The target is the acetolactate synthase 2 regulatory subunit from Gammaproteobacteria, possibly one domain of it.

Target sequence: MQQYQLVITANRRPETLERLLRVVRHRGFEVISLHSETQEKTLHLQLKVQSEREVELLINQLVKLPDVLDLH

Starting binder, the first parent sequence: GKVHLYFRGIPKIVLKYFEKVFGKKPEIKIRIDGKDVILEFESAEAFRKYEDKIAALYALAFEVSELEKKLSQ

Computed backbone of the complex, before any changes:
């Protein structure tokens, strides 16, 4: 079981958090913490997750979300 | 393990709904500090039970923020 922290910048849309959390759950990752700071047009997220799966599986799906601008 | 959520910049009118939805629940601790909402869920299972409501309140916060901008222009 490994923990990973992802820093995400996204376009601020009503559905952004729902879509992000849905991908995390669908790929078998468990949320440990989420920090969300709302800017005028962008959303800054610090997401800590854990899983026995490789984090690249999650990253590859998160970067496909149209509102995600940056992920590291 | 416990799950921690921290949302900054929540409109005041939406803060009331965070209290209504998550307040007085034995599996959830909520604290509001200014425009910040801090949630602690006792377990991942507890977090999953409320995941849709968290997303809905976040979406509501977005809509209220957009309305406030339009009304101030």
């Amino acid at each position: 079981m490994q923990q990973y922290q992802l820093v995400i910048t996204a376009n601020r849309r009503p559905e952004t958090l729902e879509r992000l959390l849905r991908v995390v759950r669908h790929r078998g990752f468990e949320v440990i913490s989420l920090h969300s700071e709302t800017q005028e047009k962008t959303l800054h997220l610090q997401l800590k997750v854990q899983s026995e799966r490789e984090v690249e599986l999650l990253i590859n799906q998160l970067v496909k979300l149209p509102d995600v601008l940056d992920l590291h | 393990g416990k799950v921690h959520l921290y949302f900054r910049g929540i409109p005041k009118i939406v803060l009331k709904y965070f209290e209504k939805v998550f307040g007085k629940k034995p599996e959830i601790k909520i604290r509001i500090d200014g425009k910040d909402v801090i949630l602690e869920f006792e377990s991942a299972e507890a977090f999953r039970k409320y995941e849709d409501k968290i997303a809905a309140l976040y979406a509501l916060a977005f809509e209220v923020s957009e309305l406030e901008k339009k009304l101030s222009q």

All structures and binding outcomes here are computed; none has been measured.

## Round 1: positions 3 and 8

Would you be able to tell whether changing the binder's Val3 to Asn and Arg8 to Asn damages its interface with the target?

Yes, binding is predicted to suffer badly, and the parent sequence stays as it was. Both residues sit on the binder's first strand. Val3 packs against the target's Val31; Asn3 bonds to the backbone of Val31 and touches the target's Ile32. Arg8 pairs through its backbone with the target's Ser36, and Asn8 loses that pairing, reaching the target's Glu37 and the backbone of Thr38 instead. Perhaps a polar Asn is a poor trade for Val beside greasy neighbours, though the pair can't be separated.

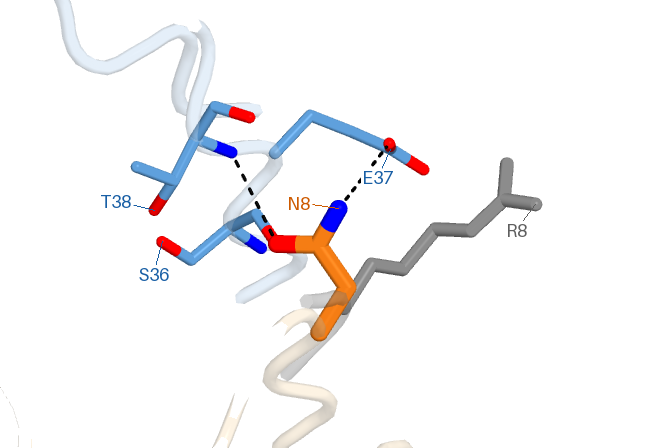
Arg8 to Asn, with the old side chain in gray, the new one in orange and the target's Ser36, Glu37 and Thr38 in blue. Here and below, any dashes link polar atoms that lie close in one sampled model; the description keeps to bonds found in a majority of the models.

## Round 2: positions 47 and 58

Predict the outcome of Phe47 to Glu with Tyr58 to Leu on complex formation with the target.

Complex formation is predicted to be strongly disfavoured, so the parent sequence is kept. Both positions lie on the binder's second helix. Phe47 rests on the target's Leu21 and Val31, and Tyr58 on its Leu17 and Leu43. With the changes, the model no longer settles on a trustworthy arrangement, so there are no new contacts to read. A likely contributor is the charge of Glu47, which would be unwelcome between Leu21 and Val31. Leu58's share is unknown.

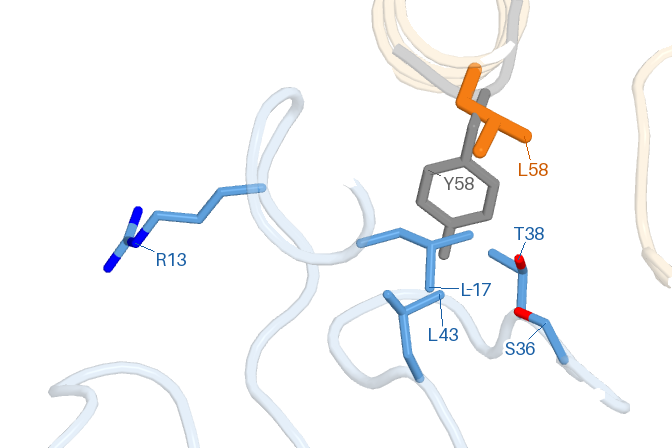
Tyr58 to Leu, with the target's Arg13, Leu17, Ser36, Thr38 and Leu43.

## Round 3: positions 3 and 61

In what direction, if any, would Val3 to Trp plus Ala61 to Tyr move binding to the target?

Downward, and by a large predicted margin; the parent sequence is unchanged. Trp3 touches more of the target than Val3 did, spanning Val31 to Leu34. Tyr61, on the second helix where Ala61 had no steady contact, reaches the target's Arg12 and Thr38. But the whole pose shifts: His4 and Tyr6 exchange some of their backbone pairing for partners further along the target's strand, and Phe7 leaves Leu17. The added bulk may fit only by displacing the binder, and either change could be responsible.

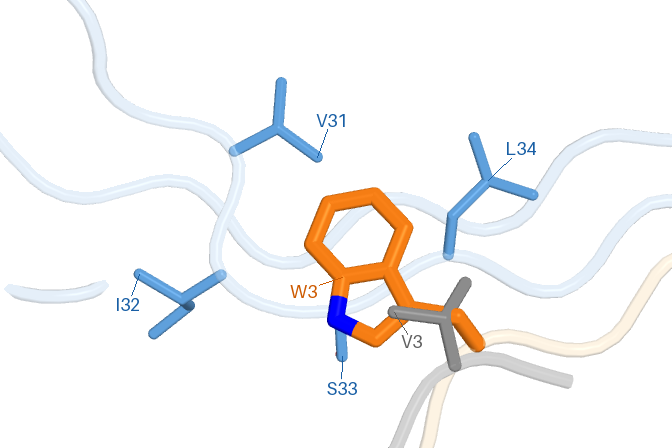
Val3 to Trp, with the old binder laid onto the new pose and the target's Val31, Ile32, Ser33 and Leu34.

## Round 4: positions 51 and 63

True or false: Glu51 to Lys together with Glu63 to Pro would cost the binder some of its binding to the target.

False; binding is predicted to be about the same, and the parent sequence carries on. On the second helix, Glu51 lies against the target's Leu21, and Lys51 does too, perhaps because its long carbon chain can still cover a greasy neighbour. Glu63 makes only slight contact with the target's Pro14, and Pro63 makes none that lasts. Elsewhere, Tyr58 picks up Ser36 while Phe7 lets go of Leu34.

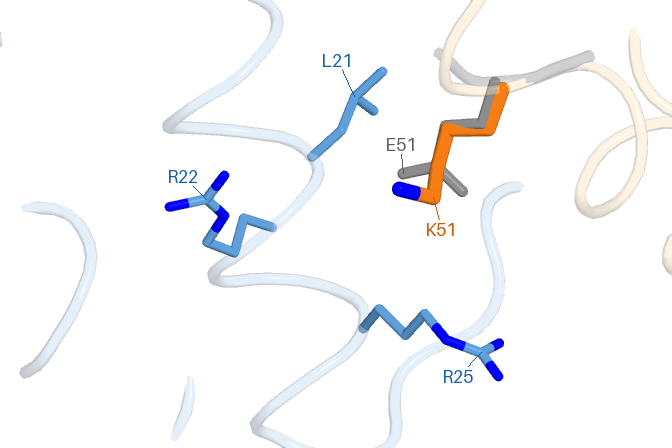
Glu51 to Lys, with the target's Leu21, Arg22 and Arg25.

## Round 5: positions 47 and 58

Does the binder bind the target better with Phe47 to Met and Tyr58 to Trp?

No, worse, according to the prediction, so the parent sequence remains. Met47 holds on to the target's Val31 but loses Leu21. Trp58 keeps Leu17 and Leu43 and adds Pro14. Nearby, Phe7 loses Leu34 and Glu51 loses Leu21. Met lacks the aromatic ring of Phe, which may matter at position 47, but Trp58 could also share the blame.

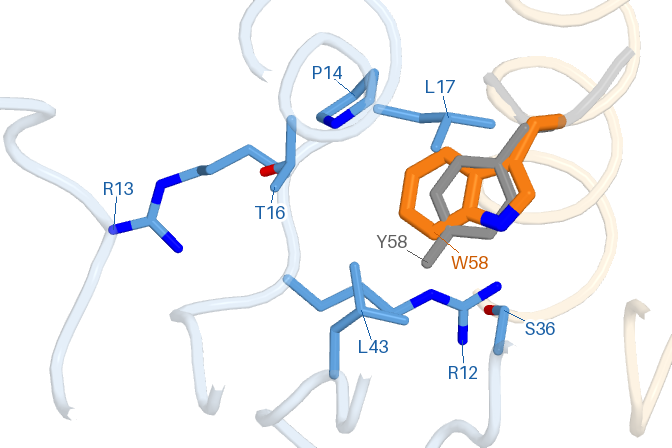
Tyr58 to Trp, with the target's Arg12, Arg13, Pro14, Thr16, Leu17, Ser36 and Leu43.

## Round 6: positions 7 and 55

Is Phe7 to Leu with Ala55 to Arg a pair you'd regret ordering, binding-wise?

Probably; binding is predicted to get much worse, and the parent sequence stands. Phe7, on the first strand, fills a space bordered by the target's Leu17, Leu34 and Ser36. Leu7 keeps only a slight touch on Ser36, plausibly because it is smaller. On the second helix, Arg55 still lies against the target's Glu18, as Ala55 did, but Glu51 loses Leu21. The shrunken contact at position 7 is the clearer clue, though Arg55 isn't cleared.

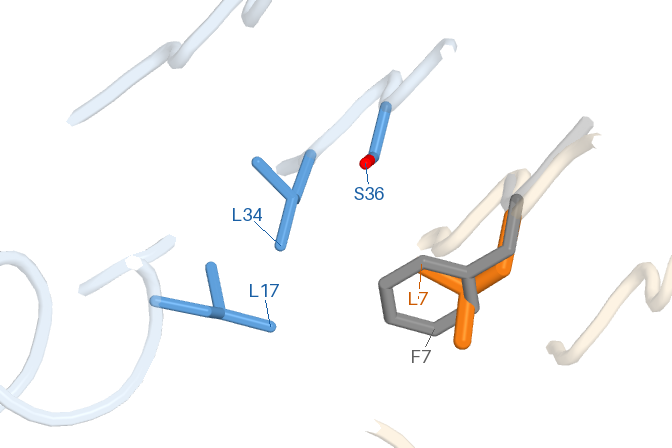
Phe7 to Leu, with the target's Leu17, Leu34 and Ser36.

## Round 7: positions 5 and 47

Would you be able to tell whether Leu5 to Val and Phe47 to Tyr damage the interface?

No damage is expected: binding likely holds at about the same level, and the parent sequence is retained. Val5, on the first strand, stays against the target's Leu34 just as Leu5 did. Tyr47 keeps Val31 but gives up Leu21, while Val3 gains Ile32. Both changes are mild, since Val is still greasy and Tyr still aromatic, which may be why little moves.

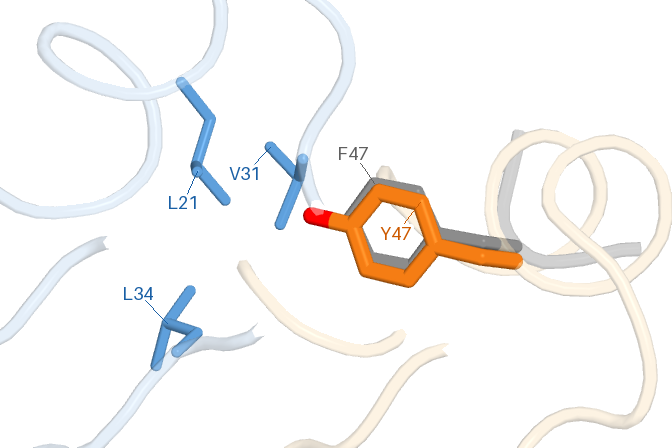
Phe47 to Tyr, with the target's Leu21, Val31 and Leu34.

## Round 8: positions 4 and 6

Predict the outcome of His4 to Arg with Tyr6 to Gln on complex formation.

It is predicted to leave complex formation essentially unaffected, and the parent sequence is kept. Residue 4 pairs through its backbone with the target's Ile32 and Leu34, and residue 6 with Leu34 and Ser36. All of that pairing survives. Gln6 still lies on the target's His35 and adds a hydrogen bond to it. The likely reason for the calm is that backbone pairing doesn't rely directly on which side chain is present.

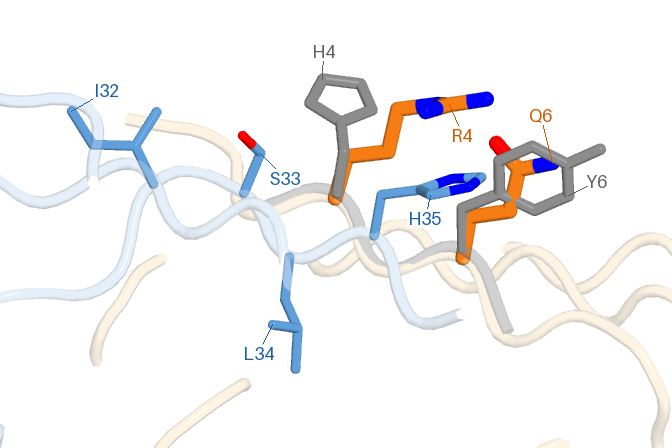
His4 to Arg and Tyr6 to Gln, with the target's Ile32, Ser33, Leu34 and His35.

## Round 9: positions 6 and 63

In what direction, if any, would Tyr6 to His plus Glu63 to Arg move binding?

Upward, by prediction, and this pair becomes the new parent sequence. His6 repeats what Tyr6 did: backbone pairing with the target's Leu34 and Ser36, and contact with His35. Arg63 packs properly against the target's Pro14, which Glu63 only grazed. The longer side chain may help there, but the changes came together, so neither can claim the gain.

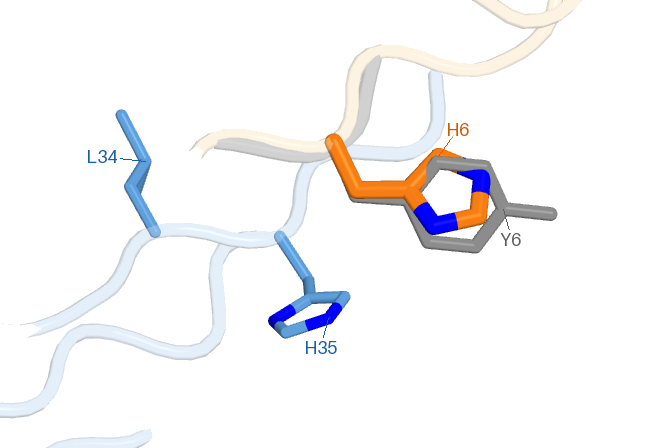
Tyr6 to His, with the target's Leu34 and His35.

## Round 10: positions 5 and 58

True or false: Leu5 to Tyr with Tyr58 to His would cost the binder some of its binding.

True; a large loss is predicted, and the parent sequence holds. Tyr5 still meets the target's Leu34. In this parent, Tyr58 touches Leu17 and Leu43 and also hydrogen-bonds to Ser36 and Thr38; His58 keeps the first two and loses both bonds. Phe7 meanwhile drops Leu17 and Leu34. The bulk of Tyr5 may disturb the strand, but the lost bonds at position 58 are another candidate.

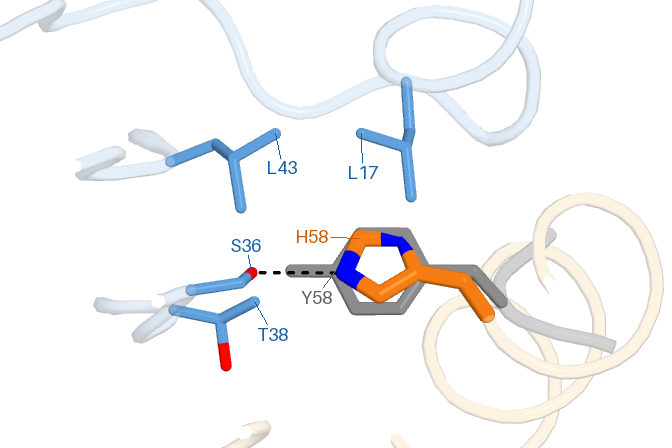
Tyr58 to His, with the target's Leu17, Ser36, Thr38 and Leu43.

## Round 11: positions 51 and 55

Does the binder bind better with Glu51 to Ser and Ala55 to Gly?

No, it is predicted to bind much worse, and the parent sequence is unchanged. Glu51 covers the target's Leu21 and forms a salt bridge with Arg25. Ser51 barely reaches Leu21 and has no charge to offer Arg25. Gly55 likewise only brushes Glu18, where Ala55 packed, and the binder's Asp52 ends up near that same negative charge. Two smaller side chains probably leave this stretch of helix too thinly covered; their shares can't be divided.

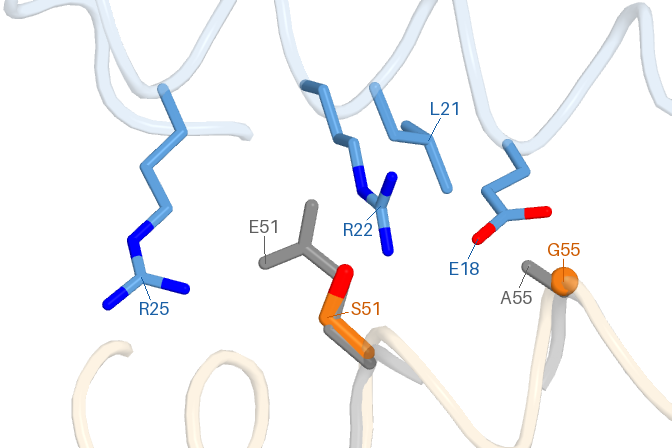
Glu51 to Ser and Ala55 to Gly, with the target's Glu18, Leu21, Arg22 and Arg25.

## Round 12: positions 5 and 63

Are Leu5 to Phe and Arg63 to Met changes you'd regret ordering?

Probably; binding is predicted to drop sharply, so the parent sequence stays. Phe5 touches both Val31 and Leu34 of the target, more than Leu5 did, so its contacts alone don't explain the fall. Phe7 loses Leu34, and Met63 has no steady hold on Pro14. A ring at position 5 may simply be too large, though the loss of Arg63 could contribute.

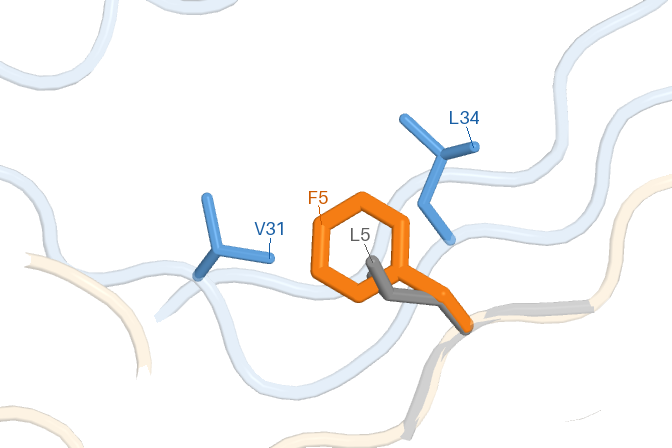
Leu5 to Phe, with the target's Val31 and Leu34.

## Round 13: positions 47 and 58

Would you be able to tell whether Phe47 to Tyr and Tyr58 to Gln damage the interface?

They likely don't: predicted binding is about the same, and the parent sequence continues. Tyr47 keeps the target's Val31. Gln58 keeps Leu17 but loses Leu43 and the bonds to Ser36 and Thr38, and Phe7 loses Leu17. Against that, two salt bridges appear, from the binder's Arg48 to Glu30 and from its Lys69 to Glu40. These attractions may offset the losses.

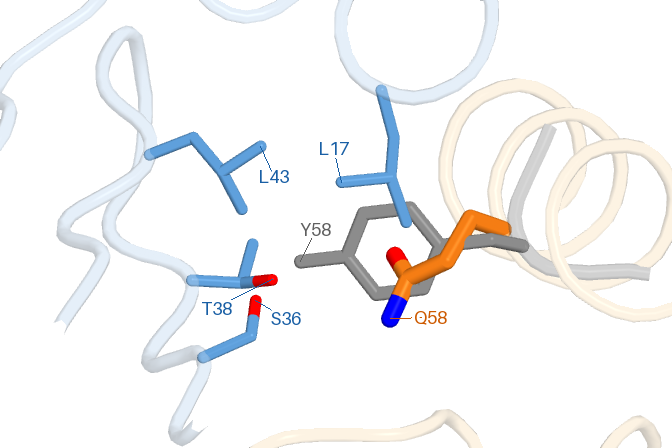
Tyr58 to Gln, with the target's Leu17, Ser36, Thr38 and Leu43.

## Round 14: positions 3 and 59

Predict the outcome of Val3 to Leu with Ala59 to Trp on complex formation.

Complex formation is predicted to be strongly disfavoured, and the parent sequence is kept. Val3 sits on the target's Val31, while Ala59, on the second helix, sits on its Pro14. The model finds no dependable arrangement for the changed binder, so contacts can't settle the cause. Trp is far larger than Ala and may not fit beside Pro14, but Leu3 isn't ruled out.

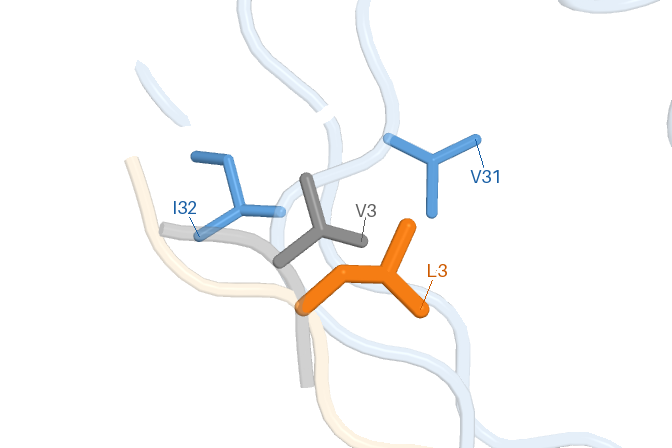
Val3 to Leu, with the target's Val31 and Ile32.

## Round 15: positions 8 and 44

In what direction, if any, would Arg8 to Ser plus Ala44 to Pro move binding?

No clear direction; it is predicted to stay put, as does the parent sequence. Arg8 pairs through its backbone with Ser36 and forms a salt bridge with the target's Glu37. Ser8 gives up the salt bridge but keeps the pairing, and its side chain adds a bond to the backbone of Ser36, which may compensate. At the start of the second helix's contacts, Pro44 packs on Glu30, which Ala44 barely met. Phe7 loses Leu34.

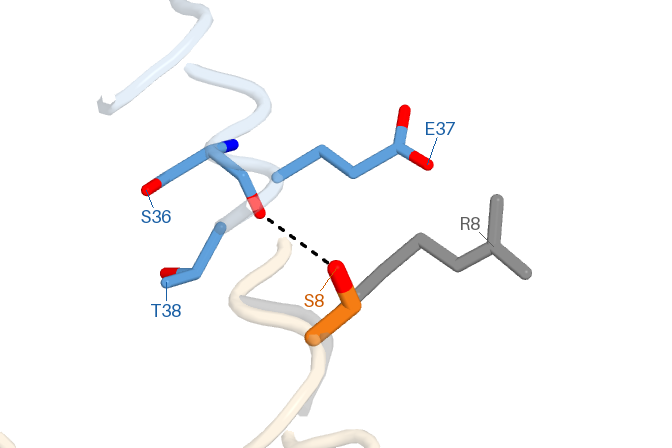
Arg8 to Ser, with the target's Ser36, Glu37 and Thr38.

## Round 16: positions 62 and 66

True or false: Phe62 to Ile with Glu66 to Asp would cost the binder some of its binding.

False; it is predicted to gain, and the pair enters the parent sequence. On the second helix, Ile62 covers the target's Arg12, Arg13 and Pro14 just as Phe62 did, and Asp66 keeps the salt bridge with Arg12. Elsewhere, Arg48 gains a salt bridge with Glu30 and Tyr58 gains Ser36, while Phe7 loses Leu34. The new salt bridge may help, but the direct contacts hardly change and don't show which change matters.

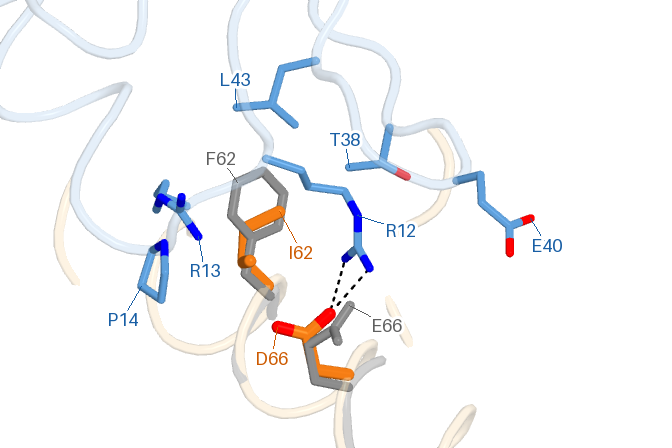
Phe62 to Ile and Glu66 to Asp, with the target's Arg12, Arg13, Pro14, Thr38, Glu40 and Leu43.

## Round 17: positions 8 and 58

Does the binder bind better with Arg8 to Ser and Tyr58 to His?

No, about the same, by prediction, and the parent sequence remains. Ser8 loses the salt bridge with the target's Glu37 but still touches it, bonds to His35, and pairs through its backbone with Ser36 and Thr38. His58 retains Leu17, Leu43 and the hydrogen bond to Ser36. His is both aromatic and polar, like Tyr, which may be why it can stand in here.

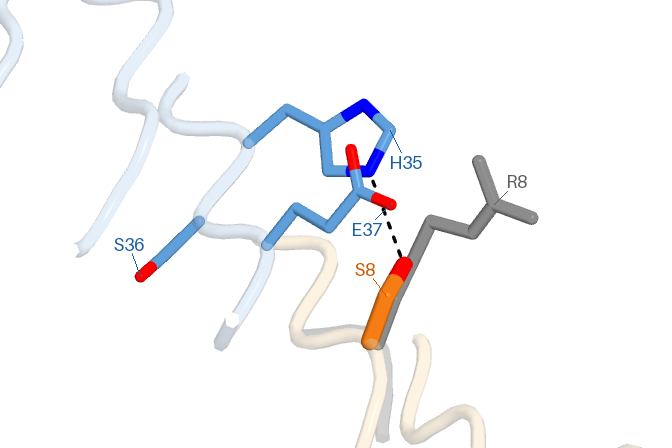
Arg8 to Ser, with the target's His35, Ser36 and Glu37.

## Round 18: positions 5 and 63

Would you regret ordering Leu5 to Thr with Arg63 to Glu?

Not really; predicted binding is about the same, and the parent sequence is kept. Thr5 only grazes the target's Leu34, but Phe7 now packs there, which may make up for it. Glu63 still lies on Pro14. Lys69 loses its bond to the backbone of Glu40, without visible cost overall.

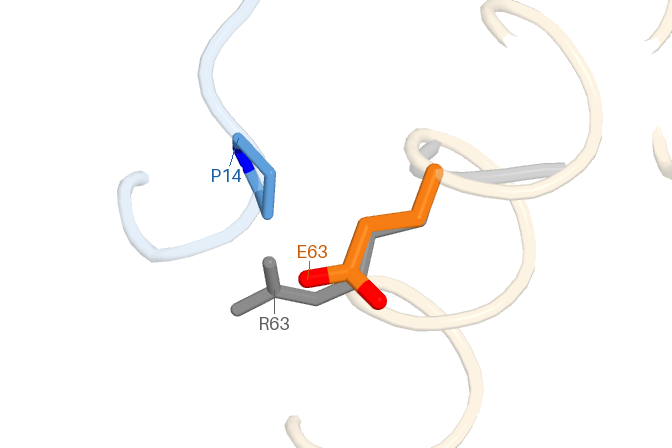
Arg63 to Glu, with the target's Pro14.

## Round 19: positions 44 and 51

Would you be able to tell whether Ala44 to Tyr and Glu51 to Asp damage the interface?

They likely don't; binding is predicted to hold at about the same level, and the parent sequence stands. Tyr44 packs on the target's Glu30. Asp51, shorter than Glu, gives up Leu21 but forms a salt bridge with Arg25. Phe7 gains Leu34, while Arg48 trades its salt bridge with Glu30 for a crowded spot beside the like-charged Arg25. Gains and losses may roughly cancel.

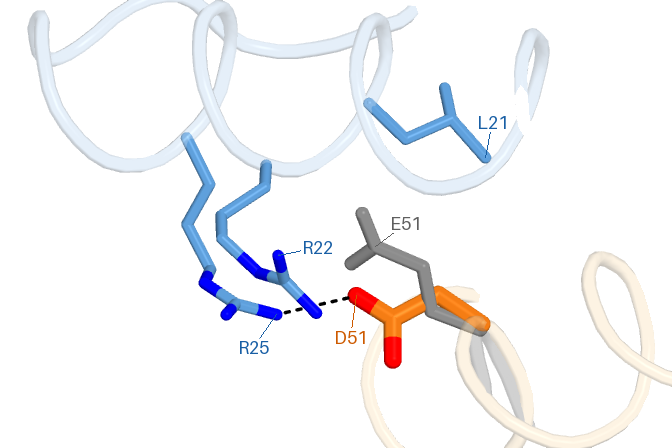
Glu51 to Asp, with the target's Leu21, Arg22 and Arg25.

## What this target wants from a binder

The best design overall is the parent sequence from round 16, carrying His6, Ile62, Arg63 and Asp66. It is predicted to bind far better than the start.

Final binder: GKVHLHFRGIPKIVLKYFEKVFGKKPEIKIRIDGKDVILEFESAEAFRKYEDKIAALYALAIRVSDLEKKLSQ

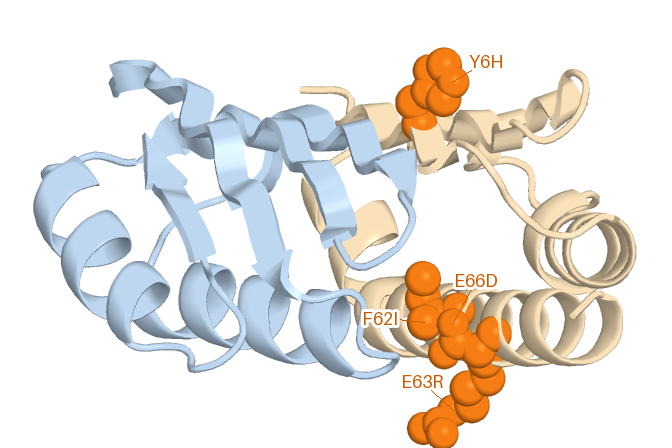
The whole final complex, with the target in pale blue, the binder in pale orange and the side chains that differ from the start as orange spheres.

The predictions favor a binder strand that pairs, backbone to backbone, with the target's strand from Ile32 to Ser36. Positions 4, 6 and 8 do this, and their side chains can vary: Arg4, Gln6, His6 and Ser8 all appear in pairs that hold or gain. Position 3 looks stricter. Val suits Val31, while Asn, Trp and Leu each appear in a pair that loses heavily. Position 5 accepts Leu, Val or Thr, but both pairs with a large ring there fail. Phe7 is best kept, on the evidence of one pair.

On the helix, position 47 favors an aromatic side chain, Phe or Tyr, against Val31; the pairs with Glu or Met lose. Position 58 favors a side chain with a polar group, since Tyr, His and Gln can all serve, although His also appears in one losing pair. Position 51 needs enough length or charge to engage Leu21 or Arg25. Small residues suit positions 55 and 59, though Gly55 may be too small. Near the loop, Ile62 covers Arg12 to Pro14, Arg63 lies on Pro14, and an acid at 66 answers Arg12.

What to avoid, then, is charge against Val31 and Leu21, bulk at positions 3 and 5, and trimming the helix where it covers Glu18 and Leu21. Because changes came in pairs, these remain leanings rather than rules.